# Designing a minibinder for mTERF domain-containing protein 1

The target is mTERF domain-containing protein 1, mitochondrial, from the BOP clade.

Target sequence: MPLFGSFENLLRALKRNFYLHSADLDDVVKPNVALLRECGLGACDIAKLCISQPWLLAANPERVQAMVECAENIGVPRAFRMFRHALHAVAFLSEDKIAARVKYLKNTFRWTDAEVGMAVSKYPTVLNRTKEFLQRRSEFLISDLGLEPAYIAHHPLMLAYSLEGRLRPRYYAVKFLKENGLLKRDPSYSTVFKISEKAFRKKFIFPHKEAALHLAEDYDAACKGDVPTNFRFT

Starting binder: GPKERKLARLYRQIMRAWNEMMQISAQLQEAKAHIDAGDDEDKYLEKILKLLGKLDDTFDEFMELIAEYNEVAAQ

The two are predicted to dock like this:
């Protein structure tokens, strides 16, 4: 990275510019960076942490070690891809508040201990979502779609998508296609919600434009937040 | 010449991304201070999540611009 020359030069620039200037680079910041590297975080992950949580790298090493252990305790092991996100999830809340949020997730999604652990390990920042955010998605996925709690725990990133801009419109379109006999197989909802807008339209909207003349128009309206009672077949 | 103009444009884009990250960091620290003070926790957690997403996007753009700058400079 020739413009900055090295990670150490980037770290110096970050220390100067991100409220780390009072912390000793050699005695505090570098040891904390070394600890995070031992946790499997790459240079880009550590740079993002310097920007987002400069107090973390300015803290005494015992405090940083405790936070690493807290992230592990919520179910995300070191060297796991999601470990940086687990650090973000726990950095802004006390342990008591984290435990209360885990309990709320279990109750809201009807999860076992193993299921909430799996969900948090794959989507750690779910711990930072509001009760309203979580309840609306639980009602949608469990009550409206009828998905099993275990299925949602295995695919927790479904919770991260826009409820009004992605989850509802895609469900309504797929529901319409099933009810009118236009789907040859039941789709995987984790895939339905995950794929790009282009891929979704190619798979579910475009093939049926002749048999369902208003499908694309109704789907477009649903994406804009209009509440369709039913998609029109003719 | 054209190379120098492109490098100047890229440098301005890099500095804009850097300055945006400075603003994001300041806003994240302000939000954390509110949470530590016991203020409306859900409000500031939502703000933090939005800011962290914006940081991820801005940092990735910053690194892409640096890579492009260095590639052009080496030509």
């Amino acid at each position: 990275m020739p413009l900055f020359g090295s990670f150490e030069n980037l770290l110096r620039a970050l220390k100067r510019n991100f409220y780390l200037h009072s912390a000793d680079l050699d005695d505090v910041v570098k040891p904390n960076v070394a600890l995070l590297r031992e946790c499997g975080l790459g240079a880009c992950d550590i740079a993002k942490l310097c920007i987002s949580q400069p107090w973390l790298l300015a803290a005494n090493p015992e405090r940083v070690q405790a936070m690493v252990e807290c992230a592990e305790n919520i179910g995300v092991p070191r060297a796991f891809r999601m470990f940086r996100h687990a650090l973000h999830a726990v950095a802004f809340l006390s342990e008591d508040k984290i435990a209360a949020r885990v309990k709320y997730l279990k109750n809201t999604f009807r999860w076992t201990d193993a299921e909430v652990g799996m969900a948090v390990s794959k989507y750690p920042t779910v711990l930072n979502r509001t009760k309203e955010f979580l309840q609306r998605r639980s009602e949608f996925l469990i009550s409206d779609l009828g998905l099993e709690p275990a299925y949602i725990a295995h695919h927790p990133l479904m919770l991260a998508y826009s409820l009004e801009g992605r989850l509802r419109p895609r469900y309504y379109a797929v529901k319409f296609l099933k009810e009118n006999g236009l789907l040859k197989r039941d789709p995987s909802y984790s895939t339905v919600f995950k794929i790009s807008e282009k891929a979704f339209r190619k798979k579910f909207i475009f093939p049926h434009k002749e048999a369902a003349l208003h499908l694309a128009e109704d789907y477009d309206a649903a994406c804009k937040g209009d509440v369709p009672t039913n998609f029109r077949f003719t | 010449g054209p190379k120098e103009r492109k490098l100047a444009r890229l440098y301005r884009q890099i500095m804009r991304a850097w300055n945006e990250m400075m603003q994001i960091s300041a806003q994240l620290q302000e939000a954390k201070a509110h949470i530590d003070a016991g203020d409306d926790e859900d409000k500031y957690l939502e703000k933090i999540l939005k800011l962290l997403g914006k940081l991820d996007d801005t940092f990735d753009e910053f690194m892409e611009l640096i890579a492009e700058y260095n590639e052009v400079a080496a030509q």

Every structure and outcome here is a computed prediction, not a laboratory measurement.

## 1. D60W and M63S

Does predicted binding rise when the binder takes D60W and M63S? No, it falls sharply. On the binder's second helix, D60 forms a salt bridge with target K48, and M63 rests against target M1. Tryptophan removes the charge and serine the greasy surface, and the candidate finds no reliable placement. Either mutation could be responsible.

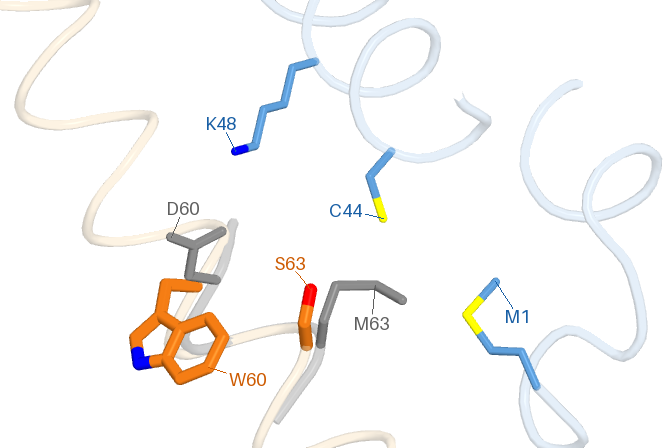
D60W and M63S overlaid on the earlier pose near target M1, C44 and K48, with old side chains gray, new ones orange and target residues blue. These views use one predicted model apiece and draw its polar contacts as dashes; only those that persist from model to model count as bonds in the text.

## 2. I35M and D56Q

Is I35M with D56Q an upgrade? No, a large predicted downgrade. I35, on the first helix, only grazes target F92, while D56, on the second, pairs with target K48 and R84. The candidate has no dependable pose. Neutral glutamine cannot form salt bridges, a plausible cause, though methionine may contribute.

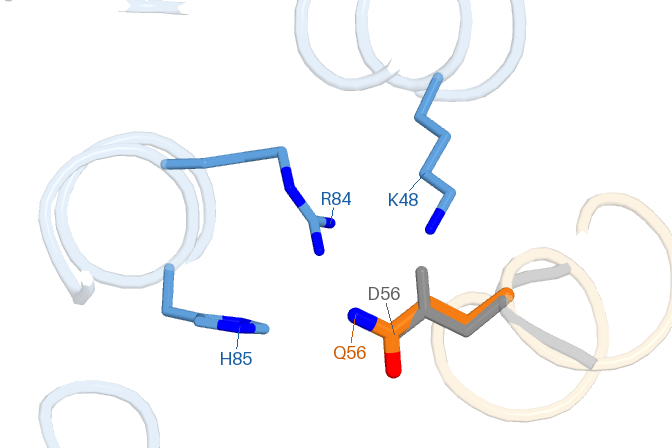
D56Q overlaid on the earlier pose beside target K48, R84 and H85.

## 3. E41Y

What's the binding verdict on E41Y? Unfavorable: much weaker predicted binding. Binder E41 lies against target L93 and forms salt bridges with K97 and R101. With tyrosine, no convincing complex emerges, suggesting that this positive patch suits an acid better than a bulky, neutral ring.

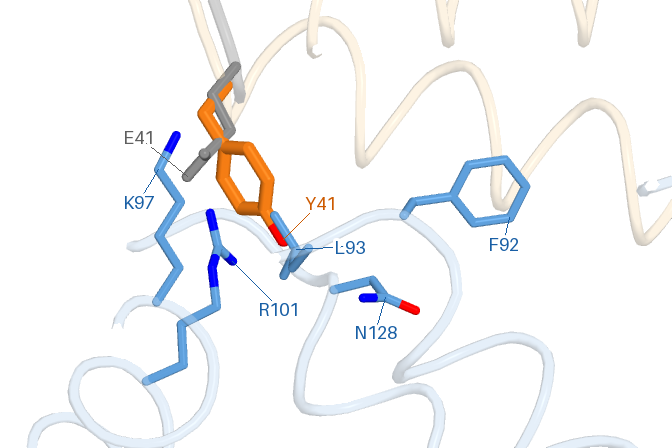
E41Y overlaid on the earlier pose near target L93, K97 and R101.

## 4. I14K and F59P

Does binding improve after I14K and F59P? No, it is predicted to drop steeply. Binder I14 touches target L3, a contact lysine fails to keep. F59 covers target C44, A47, K48 and I51, whereas proline reaches only K48 and may also distort the second helix. Both mutations give up hydrophobic contact, so the blame cannot be divided.

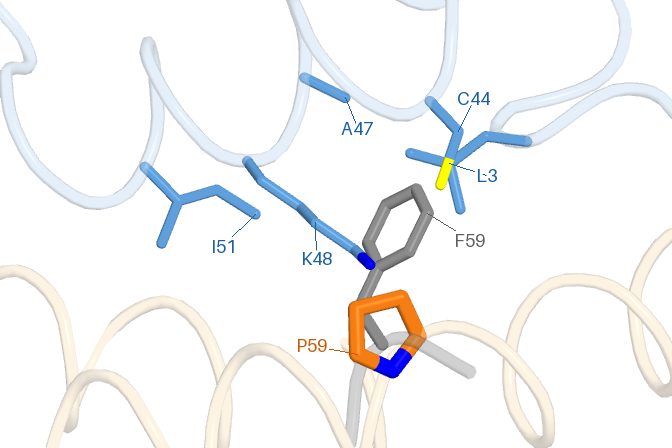
F59P beside target C44, A47, K48 and I51.

## 5. I35V and E46D

Are I35V and E46D an upgrade? Yes, a predicted upgrade. Binder V35 skims target F92, L93 and K97, where isoleucine skimmed only F92. D46 barely reaches target R129, glutamate's salt-bridge partner. Elsewhere, binder Y11, W18 and M22 gain contact with target L3, L10 and I51, respectively. The shorter side chains may let the binder settle differently, but neither earns the credit alone. Both are carried forward in the template, the best design so far.

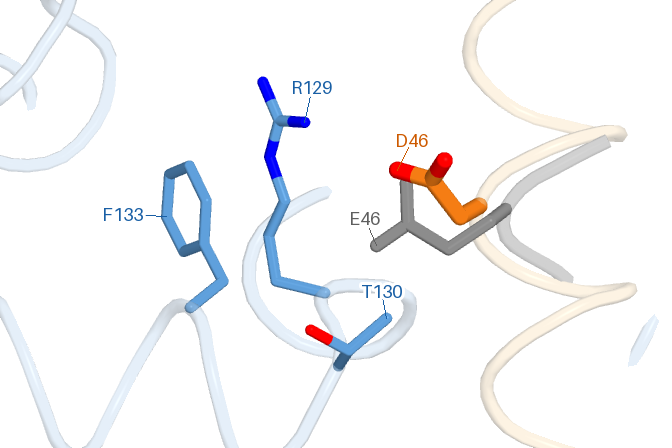
E46D near target R129, T130 and F133.

## 6. I66V

How does the verdict fall on I66V? Indifferent: no real change in predicted binding. Late in the binder's second helix, valine meets target F4 just as isoleucine does, so the extra carbon seems dispensable. The template keeps I66.

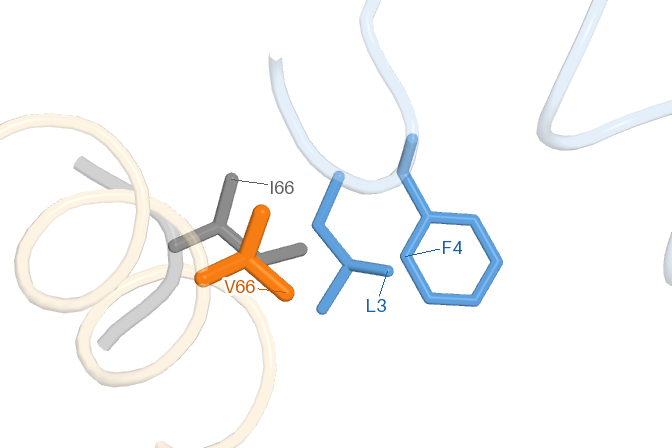
I66V beside target L3 and F4.

## 7. I48S

Does predicted binding rise after I48S? Yes, it rises. Binder residue 48, on the second helix, touches target F92 before and after. With serine, binder L45 also reaches F92 and K32 reaches target A91, although E41 loses its salt bridge to target R101. A small polar side chain may let its neighbors close in. S48 joins the template.

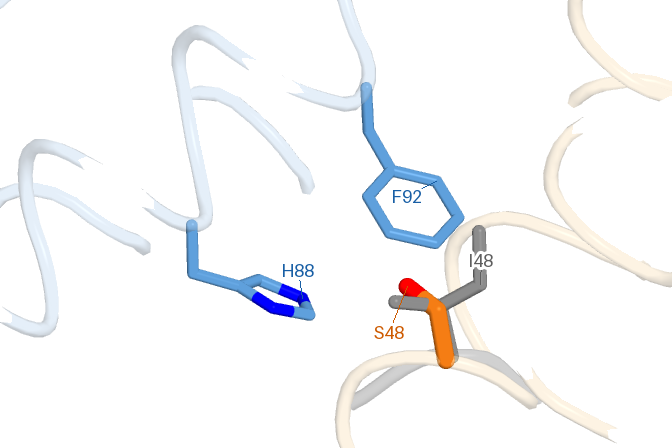
I48S beside target H88 and F92.

## 8. S48V

Is S48V an upgrade, then? No, a predicted downgrade. Valine still touches target F92, but the new contacts of binder L45 and K32 disappear, and E41 regains target R101. This largely restores the isoleucine arrangement, suggesting that a branched hydrophobic residue here obstructs better packing.

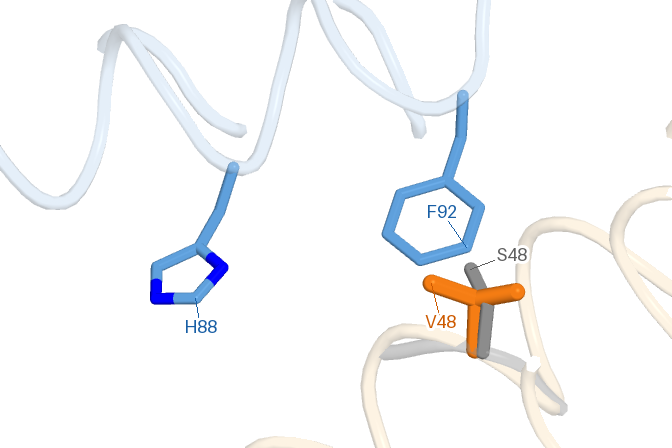
S48V beside target H88 and F92.

## 9. D42T and L45S

What's the verdict on D42T with L45S? Indifferent: predicted binding holds level. Binder T42 replaces a salt bridge to target R101 with a hydrogen bond. S45 trades leucine's packing on target F92 and L93 for hydrogen bonds to N128 and the F92 backbone. These polar links may offset the losses, and the template stands.

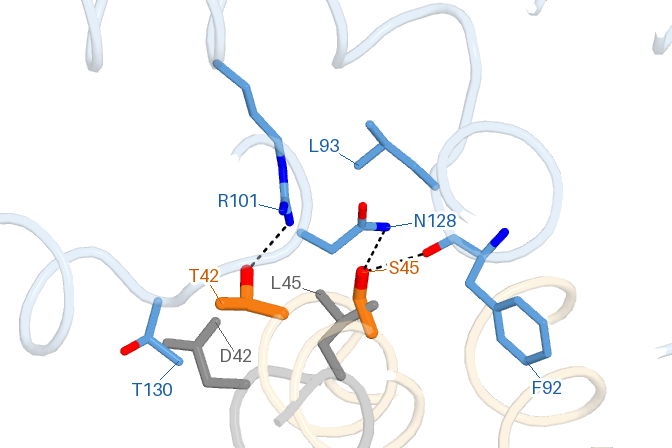
L45S and D42T among target F92, L93, R101, N128 and T130.

## 10. R16K and S48I

Do R16K and S48I raise predicted binding? No, it falls. Neither residue at binder position 16 holds a lasting contact with the target. Isoleucine at 48 touches target F92, but binder L45 again loses F92 and K32 loses target A91. That echoes valine and makes S48I the likelier cause.

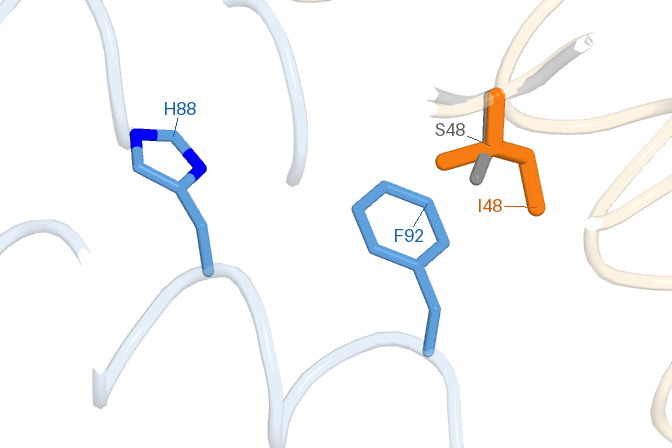
S48I beside target H88 and F92.

## 11. I14W and D56S

Is I14W with D56S an upgrade? No, the prediction is a steep downgrade. Binder W14 extends isoleucine's contact from target L3 to F4 as well. S56 gives up the salt bridge to target R84 and only brushes K48. Both candidates lacking D56 fare badly, which points to its charge, though each carries another mutation.

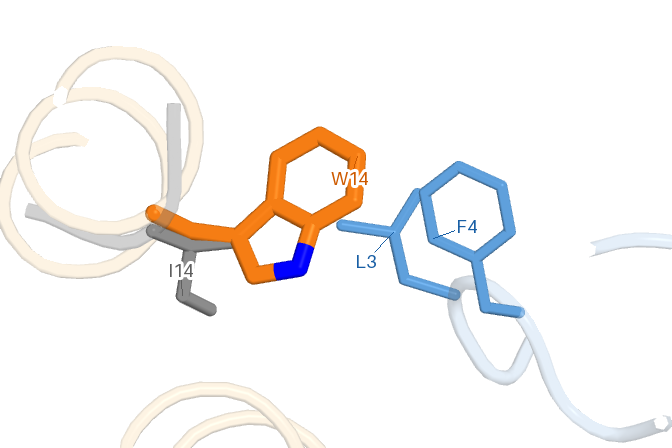
I14W beside target L3 and F4.

## 12. S48I and G53P

What's the binding verdict on S48I with G53P? Unfavorable: far weaker in the prediction. Binder residue 48 stays on target F92, and neither glycine nor proline at 53 engages the target. Yet binder Y11, W18 and M22 lose contacts. The drop exceeds that of the previous S48I candidate, perhaps because proline disrupts the middle of the second helix.

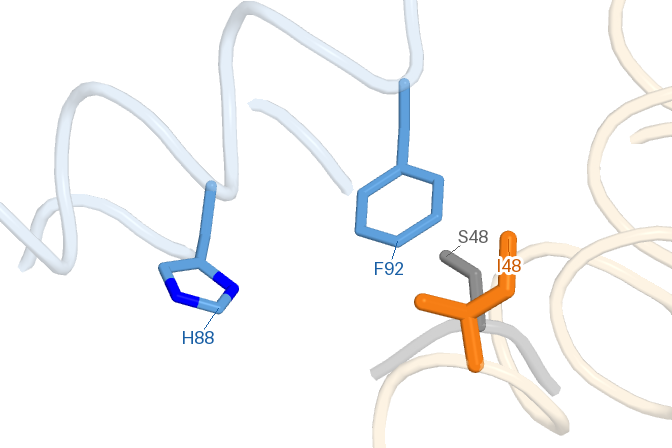
S48I with target H88 and F92.

## 13. L45M and S48N

Does binding rise after L45M and S48N? No, it is predicted to stay flat. Binder M45 keeps leucine's contact with target L93 but exchanges F92 for N128. N48 touches F92 more faintly than serine does. Position 48 may tolerate another polar residue, unless methionine is compensating. Neither mutation is kept.

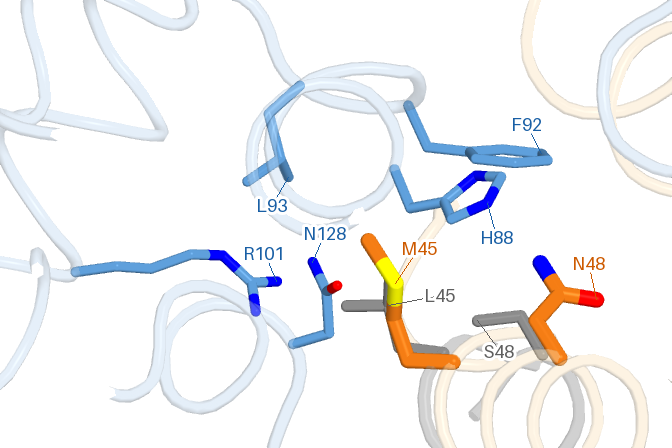
L45M and S48N near target H88, F92, L93 and N128.

## 14. K32Q and S48A

Are K32Q and S48A an upgrade? No, a predicted downgrade. On the binder's first helix, Q32 stays on target F92 and hydrogen-bonds to its backbone, but lacks lysine's contact with A91. A48 still touches F92. Smallness alone may not suffice at 48, or losing the lysine may be the cost; this pair cannot tell us.

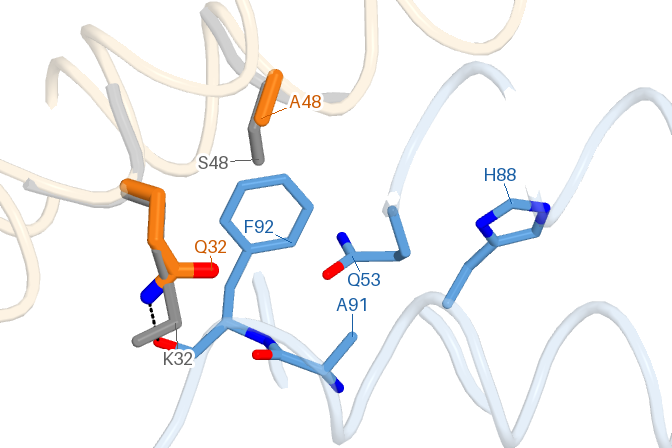
K32Q and S48A near target H88, A91 and F92.

## 15. F59A

What's the verdict on F59A? Unfavorable: much weaker modelled binding. Alanine keeps only target K48, abandoning C44, A47 and I51, and binder Y11 and W18 lose contacts too. This mutation stands alone and alanine suits helices, so the missing ring is the likely cause, consistent with the proline candidate.

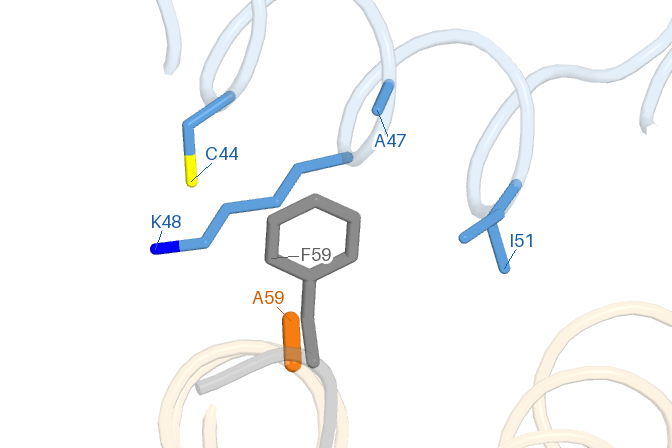
F59A beside target C44, A47, K48 and I51.

## 16. I66V

Does I66V raise predicted binding now that the template carries S48? No, it stays flat. Valine preserves the contact with target F4, and binder F59 picks up target L10 without evident benefit. Isoleucine remains.

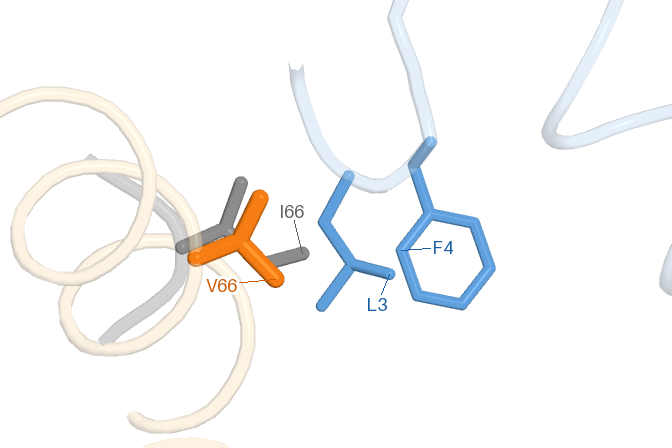
I66V with target L3 and F4.

## 17. D60S and N70L

Is D60S with N70L an upgrade? No, a large predicted downgrade, with no trustworthy pose. Serine cannot sustain binder D60's salt bridge to target K48. N70 lies against target P2 and L3 and hydrogen-bonds to the L3 backbone, which leucine's side chain cannot do. Either loss could matter.

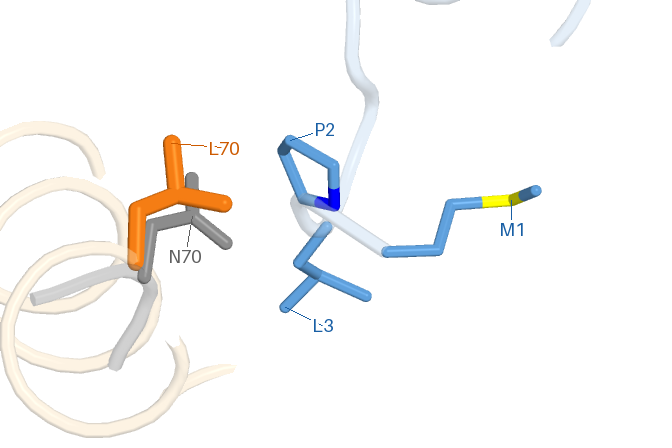
N70L overlaid on the earlier pose near target M1, P2 and L3.

## 18. A31M and I66Q

What's the binding verdict on A31M with I66Q? Indifferent: about the same predicted binding. Binder M31 merely grazes target F92, as alanine does. Q66 exchanges packing on target F4 for glancing contact with P2, L3 and F4. Both positions appear forgiving, and the template is unchanged.

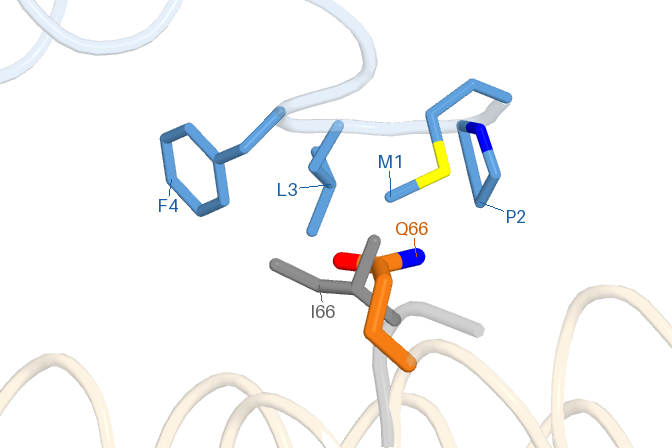
I66Q near target M1, P2, L3 and F4.

## What the target asks of a binder

The best design is candidate 7, carrying I35V, E46D and I48S, and it is predicted to bind far better than the start.

Final binder: GPKERKLARLYRQIMRAWNEMMQISAQLQEAKAHVDAGDDEDKYLDKSLKLLGKLDDTFDEFMELIAEYNEVAAQ

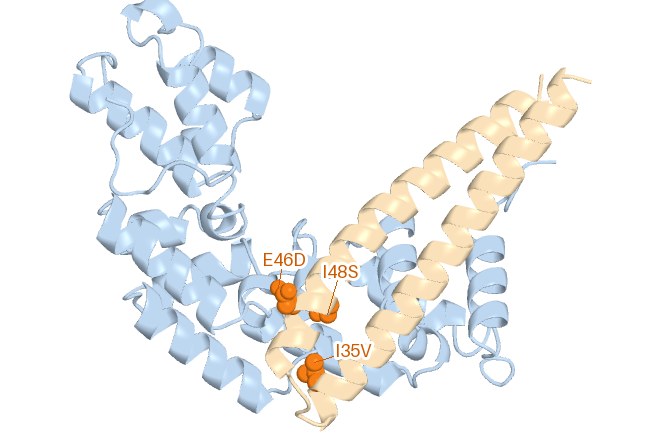
The final complex, with the target pale blue, the binder pale orange and the side chains changed from the start as orange spheres.

The predictions favor a large hydrophobic residue at binder position 59, where phenylalanine covers target C44, A47, K48 and I51. Binder W18, M21, M22 and L55 extend the packing around target F4, F18 and I51, though these positions go untested.

They also favor acids facing the target's positive residues. The clearest case is binder E41 against target K97. Binder D56 against R84 and D60 against K48 look important too, as does N70's hydrogen bond to the target L3 backbone, but that evidence comes from paired mutations.

Beside target F92, the predictions prefer small, polar serine at binder 48, with V35 and D46 supported as a pair. Binder positions 31, 42, 45 and 66 allow some variety. The changes to avoid are isoleucine or valine at 48, shrinking F59, neutralizing the acids at 41, 56 or 60, and placing proline within the second helix.